# Varying an antibody against ribonucleoside-diphosphate reductase

The target is a ribonucleoside-diphosphate reductase from Alphaproteobacteria, or possibly one domain of it. The site spans helices, strands and loops, mixing charged side chains with hydrophobic patches.

Target sequence: MTSTARTRLPHRRPVVTEKIDAFGKALFISAGLDPATGQVQEVFFAGGKEGSAMDAIMADVGVVISVALQHGVPAEALARSIARIPLSPLRPEDLDGRPVATVPASPVGATLDWIIEIGATAKESGHG

Starting antibody Fv: VH: QITLKESGPTLVKPTQTLTLTCTVSGFSLASANVHWIRQPPGKALEWLGVIKYDDDTTYNAAFMSRLTITKDNSKNQVVLTMNNMDPVDTATYYCARGRLYSKYLAYWGQGTLVTVSS VL: DIQMTQSPSSLSASVGDRVTITCKASQDIDDKLAWYQQKPGKAPKLLINNASYLNLGVPDRFSGSGYGTDFTFTISSLQPEDIATYFCQQYDELPLTFGQGTKLEIK

Predicted complex (target, then binder):
Amino acid sequence: MTSTARTRLPHRRPVVTEKIDAFGKALFISAGLDPATGQVQEVFFAGGKEGSAMDAIMADVGVVISVALQHGVPAEALARSIARIPLSPLRPEDLDGRPVATVPASPVGATLDWIIEIGATAKESGHG
Amino acid sequence: QITLKESGPTLVKPTQTLTLTCTVSGFSLASANVHWIRQPPGKALEWLGVIKYDDDTTYNAAFMSRLTITKDNSKNQVVLTMNNMDPVDTATYYCARGRLYSKYLAYWGQGTLVTVSS
Amino acid sequence: DIQMTQSPSSLSASVGDRVTITCKASQDIDDKLAWYQQKPGKAPKLLINNASYLNLGVPDRFSGSGYGTDFTFTISSLQPEDIATYFCQQYDELPLTFGQGTKLEIK
Repeated sequence: MTSTARTRLPHRRPVVTEKIDAFGKALFISAGLDPATGQVQEVFFAGGKEGSAMDAIMADVGVVISVALQHGVPAEALARSIARIPLSPLRPEDLDGRPVATVPASPVGATLDWIIEIGATAKESGHG
Repeated sequence: QITLKESGPTLVKPTQTLTLTCTVSGFSLASANVHWIRQPPGKALEWLGVIKYDDDTTYNAAFMSRLTITKDNSKNQVVLTMNNMDPVDTATYYCARGRLYSKYLAYWGQGTLVTVSS
Repeated sequence: DIQMTQSPSSLSASVGDRVTITCKASQDIDDKLAWYQQKPGKAPKLLINNASYLNLGVPDRFSGSGYGTDFTFTISSLQPEDIATYFCQQYDELPLTFGQGTKLEIK
């Protein structure tokens, strides 16, 4: 803990971490926020799986999402085409052209949903 | 912005039925679980129950004989009904929501005090 | 049901003091413990999830630790605005259960 409350010192980037138990795996996701705007600017894994293909894939997902966010791509835009599955069993009335509630099909979609919620929460809490 | 707000009567007589409404905004009840919690004056919080995105409910065993939680997704409302109120049920009642993938309660309503008294 | 035993029930300290509150679960809950701050007449405010991760907007003088059954909440340097009741909550299983709270006052 430094004296970063001084207005002339560089700000450390706020980080929030969440454990998501989904898809057969406990996933610790960390979001780094821009202290000036409260927007999520980086995403990375916390937690140590040694060298598995899944670990490498999720690490690269974190980099890709972070680069996109830092270039101003909204998290909502990233999430738009990521795979989702129906929340409940399909029923005839659900197939009549009505929207069906969906959830992410993979840890990538779950990460994006979480980033979107964190970004919304940061805006609310950062302006007290 | 995610918000929850409790509404209903603030005074109920013993034996009457309490009905409280939680009105939500900023999220869909079809994709979130909503909890009811109460806090008697000066005492610990007590979890009452949850209604899930798919309408499944789980109730605290201590209250399940007289407690019903329902919802109307199109009205953004979750309704708590508690029968046979007693003065010991005097408490502030809250509705609350967890974060998307966790059961800790990140979003709370402001609460409503319900007094049960003759 | 998982019982949460919190201590102390009340605490008085001076600005700048280190404050420690403990919470014990009646069974192993891994890291599934949250800490809340509640000011009079207000809803609880989430401070910490998964025993040790600060929620957004929470000052870094707040911290938490623990795993299994024994958990600790610390304010490293107490500030006047920290007057509140603090309590833990387990979320390993339903029913969700809460500690009875610690009322923190400033001398």

H: and L: mark the antibody's heavy and light chains, each numbered sequentially, and target residues have no prefix. All structures and outcomes here are computed, with no experimental check. Each variant is built on the baseline, the best design so far, and compared with it.

## H:R97E, H:Y101E and H:Y104F

On this prediction, H:R97E, H:Y101E and H:Y104F would make binding far weaker. In the baseline, H:R97 forms a salt bridge with E117, H:Y101 hydrogen-bonds to D113, and H:Y104 to E18. The variant cannot be placed reliably, but its new glutamates plausibly repel E117 and D113.

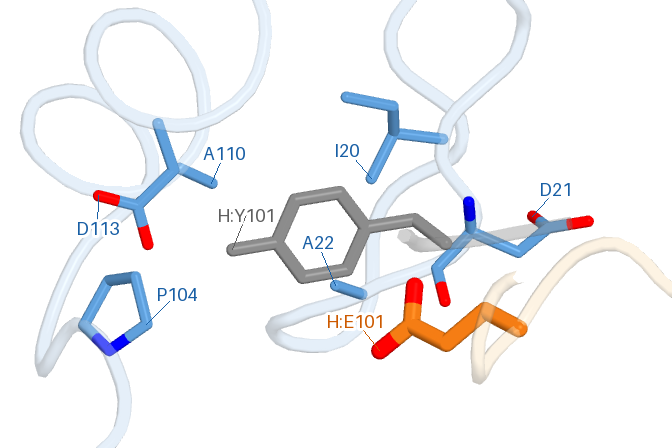
H:Y101E overlaid on the baseline pose near I20, P104 and D113, with the old side chain gray, the new one orange and target residues blue. Each close-up shows one of several predicted models, with close polar atoms joined by dashes; some don't hold up in repeat predictions, and the text doesn't count them.

## H:L100N, H:Y101V and H:Y107F

Between the baseline and the variant with H:L100N, H:Y101V and H:Y107F, the better predicted binder is the baseline, by far. H:L100 lies against D113 and E117, H:Y101 covers I20, P104 and A110, and H:Y107 hydrogen-bonds to E117 and T121. No dependable pose emerges, perhaps because hydrophobic surface and tyrosine hydroxyls disappear together.

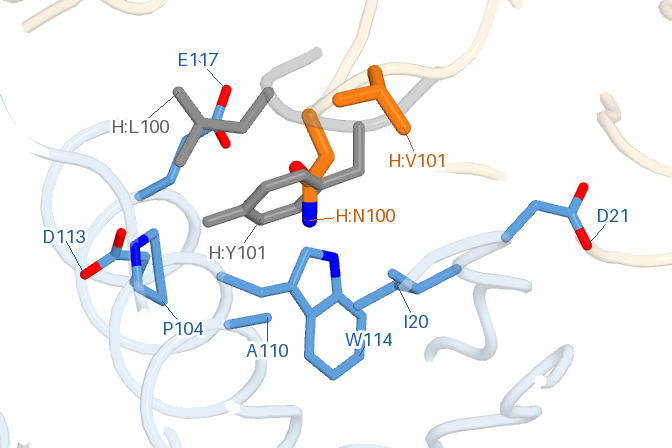
H:L100N and H:Y101V beside I20, P104, D113 and E117.

## H:Y53P

With H:Y53P, the antibody is expected to bind more avidly. Both tyrosine and proline rest on L87, but now H:D54 reaches L87 too, and H:R99 touches E117. Proline may shape CDR-H2 to suit this target loop. The change is carried forward.

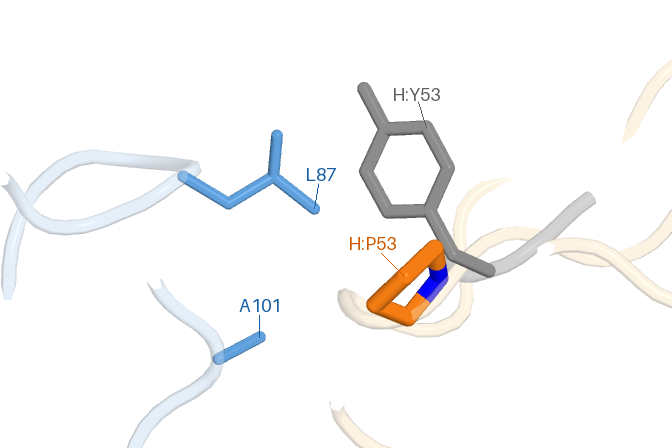
H:Y53P beside L87 and A101.

## H:Y104L and L:K32D

Against the baseline, the variant with H:Y104L and L:K32D ranks higher for predicted binding. H:L104 gives up the tyrosine's hydrogen bond and only grazes E18, while L:D32 trades a salt bridge with D21 for one with K19. H:Y101 and L:N50 gain hydrogen bonds to the backbone of D21 and K19, respectively. A better fit along this strand may explain the gain, though neither change is isolated. Both are kept.

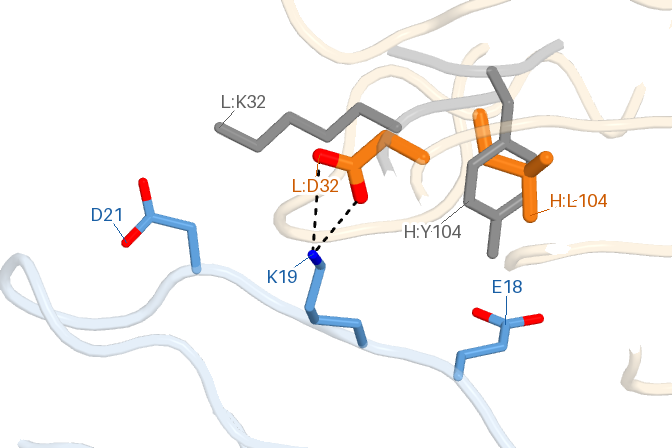
L:K32D and H:Y104L beside E18, K19 and D21.

## L:N50F

As modelled, L:N50F would make binding much weaker. Phenylalanine lies against K19 and F28 but cannot make asparagine's hydrogen bond to the K19 backbone. The salt bridge from L:D31 to K19 also goes. The ring probably crowds a spot suited to a small polar group.

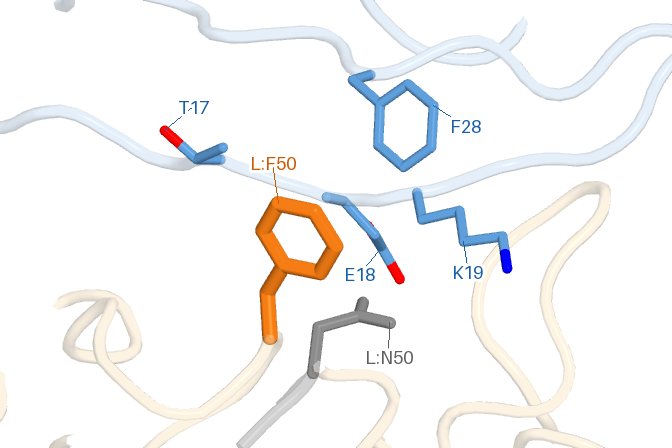
L:N50F beside T17, K19 and F28.

## L:D32W

Of the baseline and the L:D32W variant, neither is clearly the better predicted binder. Tryptophan replaces the K19 salt bridge with packing against K19 and D21, while some heavy-chain contacts loosen. The bridge seems replaceable, and the baseline retains L:D32.

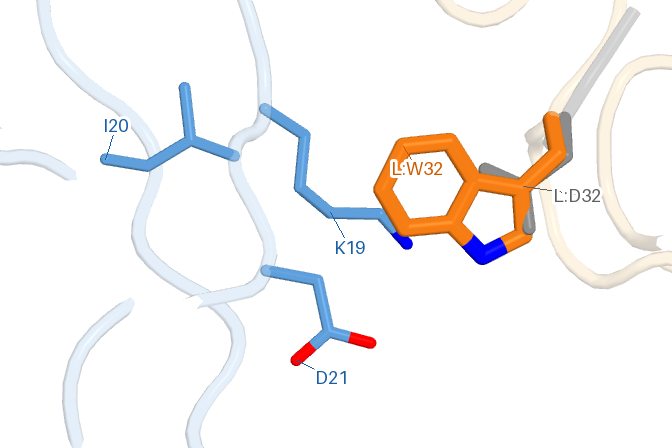
L:D32W beside K19, I20 and D21.

## H:R99I and H:Y107N

With H:R99I and H:Y107N, the antibody is predicted to bind far less avidly. H:R99 normally pairs with E18 and leans on I118. Isoleucine lacks the charge, and asparagine is probably too short to reach E117 and T121 as H:Y107 does. Without a trustworthy pose, these remain inferences.

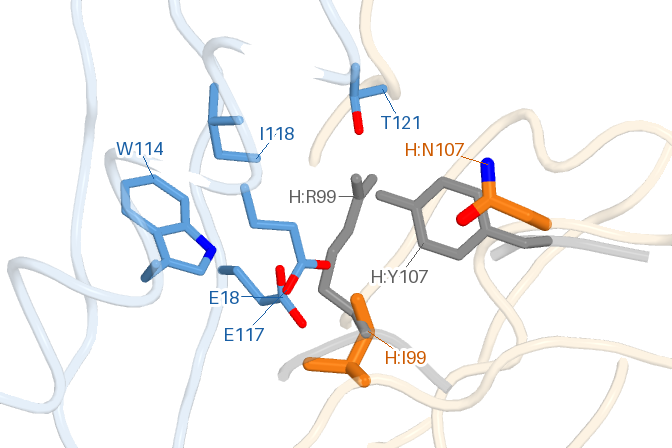
H:R99I and H:Y107N beside E18, E117, I118 and T121.

## L:D31G

Compared with the baseline, L:D31G ranks about equally for computed binding. Glycine loses the K19 salt bridge and makes no lasting contact, and L:N50 loses its hydrogen bond to the K19 backbone. The contacts do not explain why this costs so little. L:D31 stays.

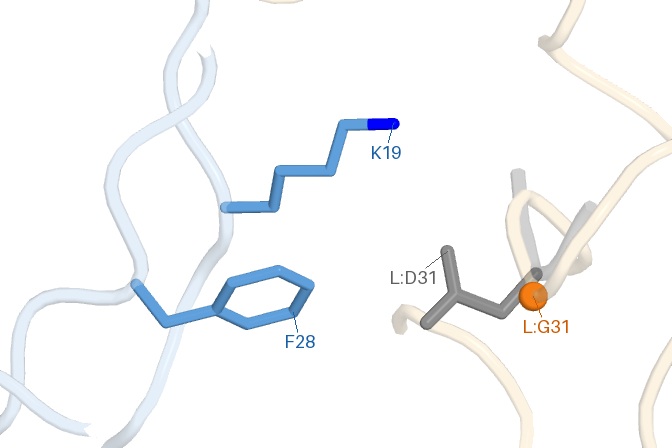
L:D31G beside K19 and F28.

## H:R99M and L:Y53T

By this prediction, H:R99M and L:Y53T would weaken binding greatly. Methionine cannot keep arginine's salt bridge with E18, and threonine lacks the ring that covers T17 and F28. The variant's placement is uncertain, and either loss could be responsible.

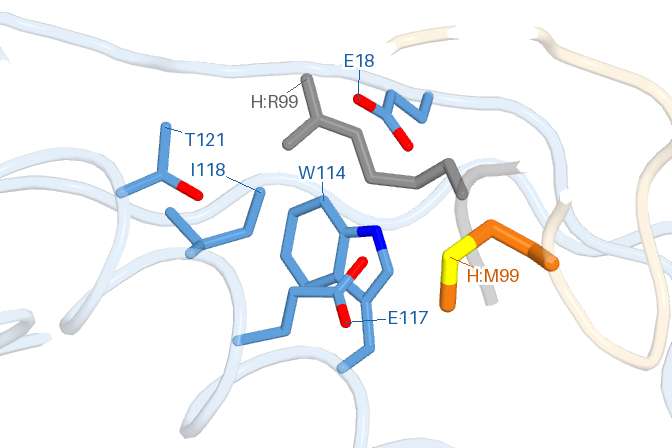
H:R99M overlaid on the baseline pose near E18, W114 and I118.

## H:L100W, H:Y101A and L:Y53H

Between the baseline and the variant with H:L100W, H:Y101A and L:Y53H, the baseline is the better predicted binder. H:W100 leaves leucine's place against D113 and E117 for the patch H:Y101 covered, including I20, P104 and A110. H:A101 keeps the backbone bond with D21 but loses the hydrogen bond to D113, and L:H53 touches T17 without reaching F28. Tryptophan may partly compensate for the missing heavy-chain tyrosine.

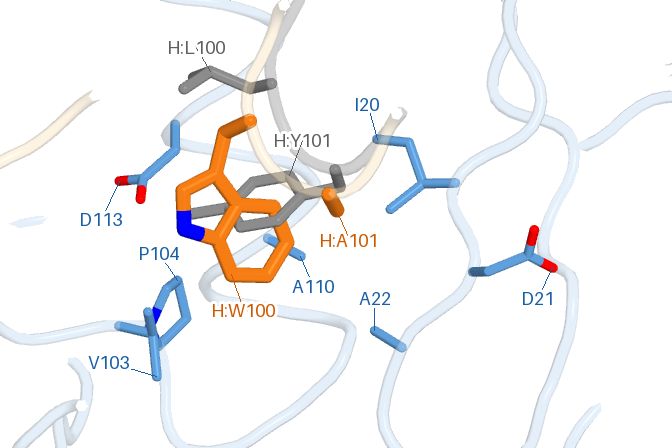
H:L100W and H:Y101A beside I20, P104, A110 and D113.

## L:N49K

With L:N49K, the antibody is expected to bind less avidly. This framework position gains a salt bridge with E18 but loses its hydrogen bond to the T17 backbone. H:R99 gains a bridge with E117 while leaving I118, and L:N50 leaves F28. The new charge pairs apparently do not repay the lost fit.

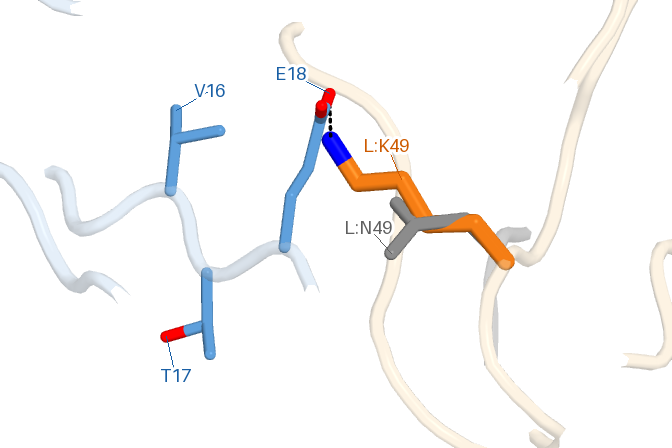
L:N49K beside V16, T17 and E18.

## L:N50D and L:L56T

Set against the baseline, the variant with L:N50D and L:L56T ranks lower for predicted binding. L:D50 still bonds to the K19 backbone but no longer touches F28. L:T56 merely brushes V16, where leucine nestled against V16, L33 and A122. Lost hydrophobic contact is a plausible cause, though the added charge may also matter.

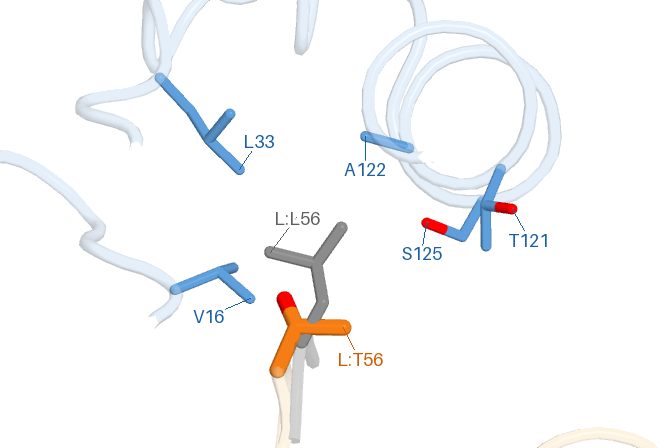
L:L56T beside V16, L33 and A122.

## H:L100F and L:N49W

As computed, H:L100F and L:N49W would make binding far weaker. Aromatic rings replace the leucine beside D113 and E117 and the asparagine bonded to T17, and no reliable pose results. Crowding at the strand is one possibility, but the two effects cannot be separated.

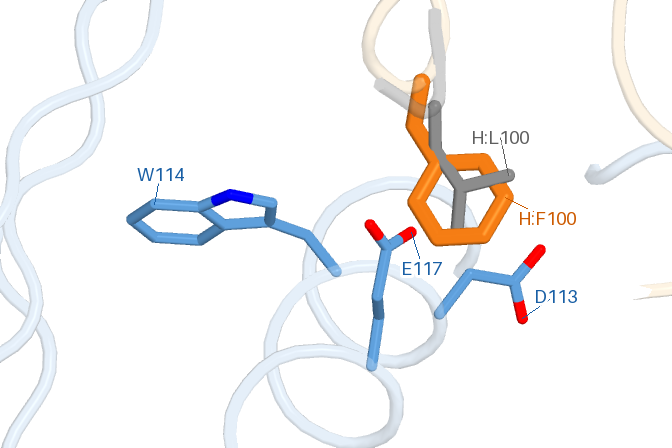
H:L100F beside D113, W114 and E117.

## H:A30L, L:D31E and L:Y53F

Of the baseline and the variant with H:A30L, L:D31E and L:Y53F, the variant is the better predicted binder. In CDR-H1, alanine hardly reached A101, whereas H:L30 meets both P99 and A101. The longer L:E31 keeps the K19 salt bridge and adds packing against K19 and F28, while L:F53 still covers T17 and F28. The extra contact surface probably helps, and all three changes join the baseline.

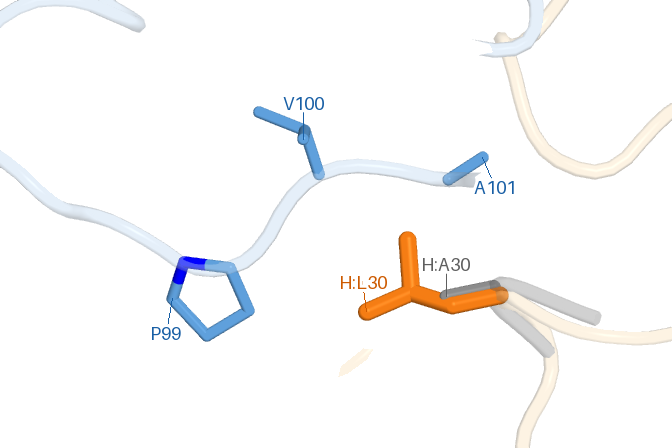
H:A30L beside P99, V100 and A101.

## L:F53Y

With L:F53Y, the antibody is predicted to bind much as before. Either ring sits against T17 and F28, suggesting that the hydroxyl matters little here. The baseline keeps L:F53.

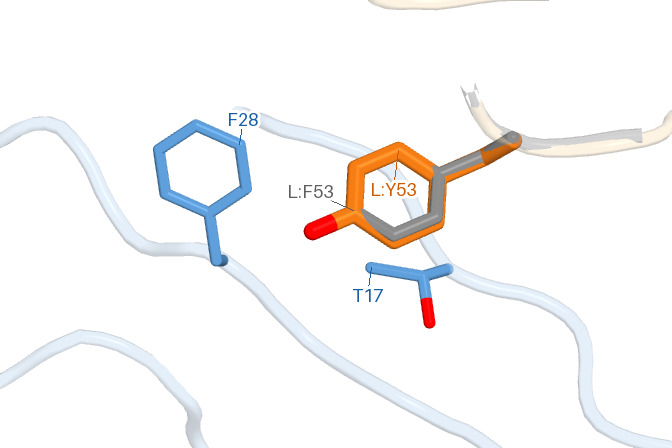
L:F53Y beside T17 and F28.

## L:N49Y, L:N50D and L:L56T

Benchmarked against the baseline, the variant with L:N49Y, L:N50D and L:L56T ranks far lower for predicted binding. L:Y49 still hydrogen-bonds to the T17 backbone, but L:D50 only skims E18 and K19, without asparagine's backbone bond. L:T56 loses T121 and A122 and scarcely meets V16. Since L:D50 kept that bond earlier alongside L:N49, the bulky tyrosine may be displacing its neighbor.

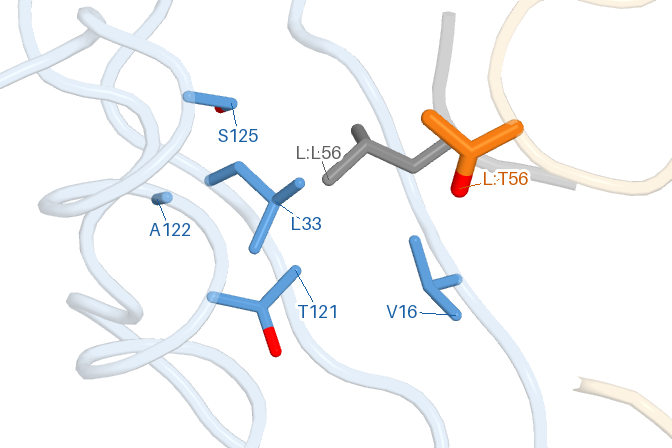
L:L56T beside V16, T121 and A122.

## The best design

The best design carries H:A30L, H:Y53P, H:Y104L, L:D31E, L:K32D and L:Y53F. It ranks far above the start for predicted binding, with a confidently modelled interface.

Final sequence: VH: QITLKESGPTLVKPTQTLTLTCTVSGFSLLSANVHWIRQPPGKALEWLGVIKPDDDTTYNAAFMSRLTITKDNSKNQVVLTMNNMDPVDTATYYCARGRLYSKLLAYWGQGTLVTVSS VL: DIQMTQSPSSLSASVGDRVTITCKASQDIDEDLAWYQQKPGKAPKLLINNASFLNLGVPDRFSGSGYGTDFTFTISSLQPEDIATYFCQQYDELPLTFGQGTKLEIK

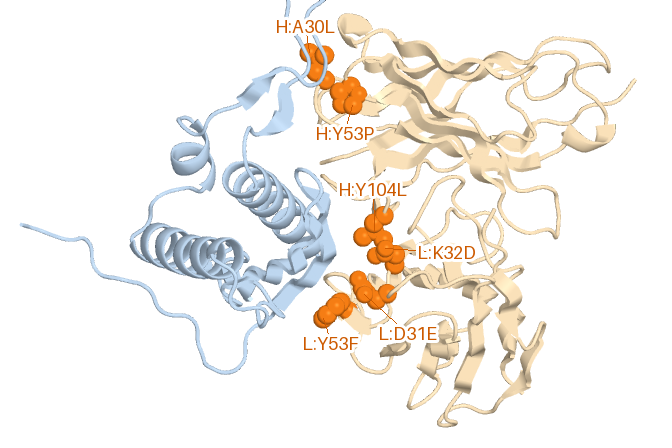
The final complex, with the target pale blue, the antibody pale orange and side chains that differ from the start as orange spheres.

## What this target wants

The predictions favor a CDR-H3 that meets the target's acidic residues with arginine and tyrosine: H:R97 at E117, H:R99 at E18, H:Y107 at E117 and T121, and H:Y101 at D113 and the neighboring hydrophobic patch, with H:L100 alongside. These positions were changed only in combinations, so their individual weights are uncertain.

Along the strand, the predictions favor small, neutral hydrogen bonders at L:N49 and L:N50, and either phenylalanine or tyrosine at L:53. Acidic residues at L:31 and L:32 suit K19, though each tolerates a replacement. Elsewhere, the favored design uses proline at H:53 against L87, leucine at H:30 against P99 and A101, and leucine at L:56 against V16 and A122.

The predictions argue against acids facing D113 and E117, stripping CDR-H3 of its arginines or of H:Y101 and H:Y107, and large side chains at L:49 or L:50.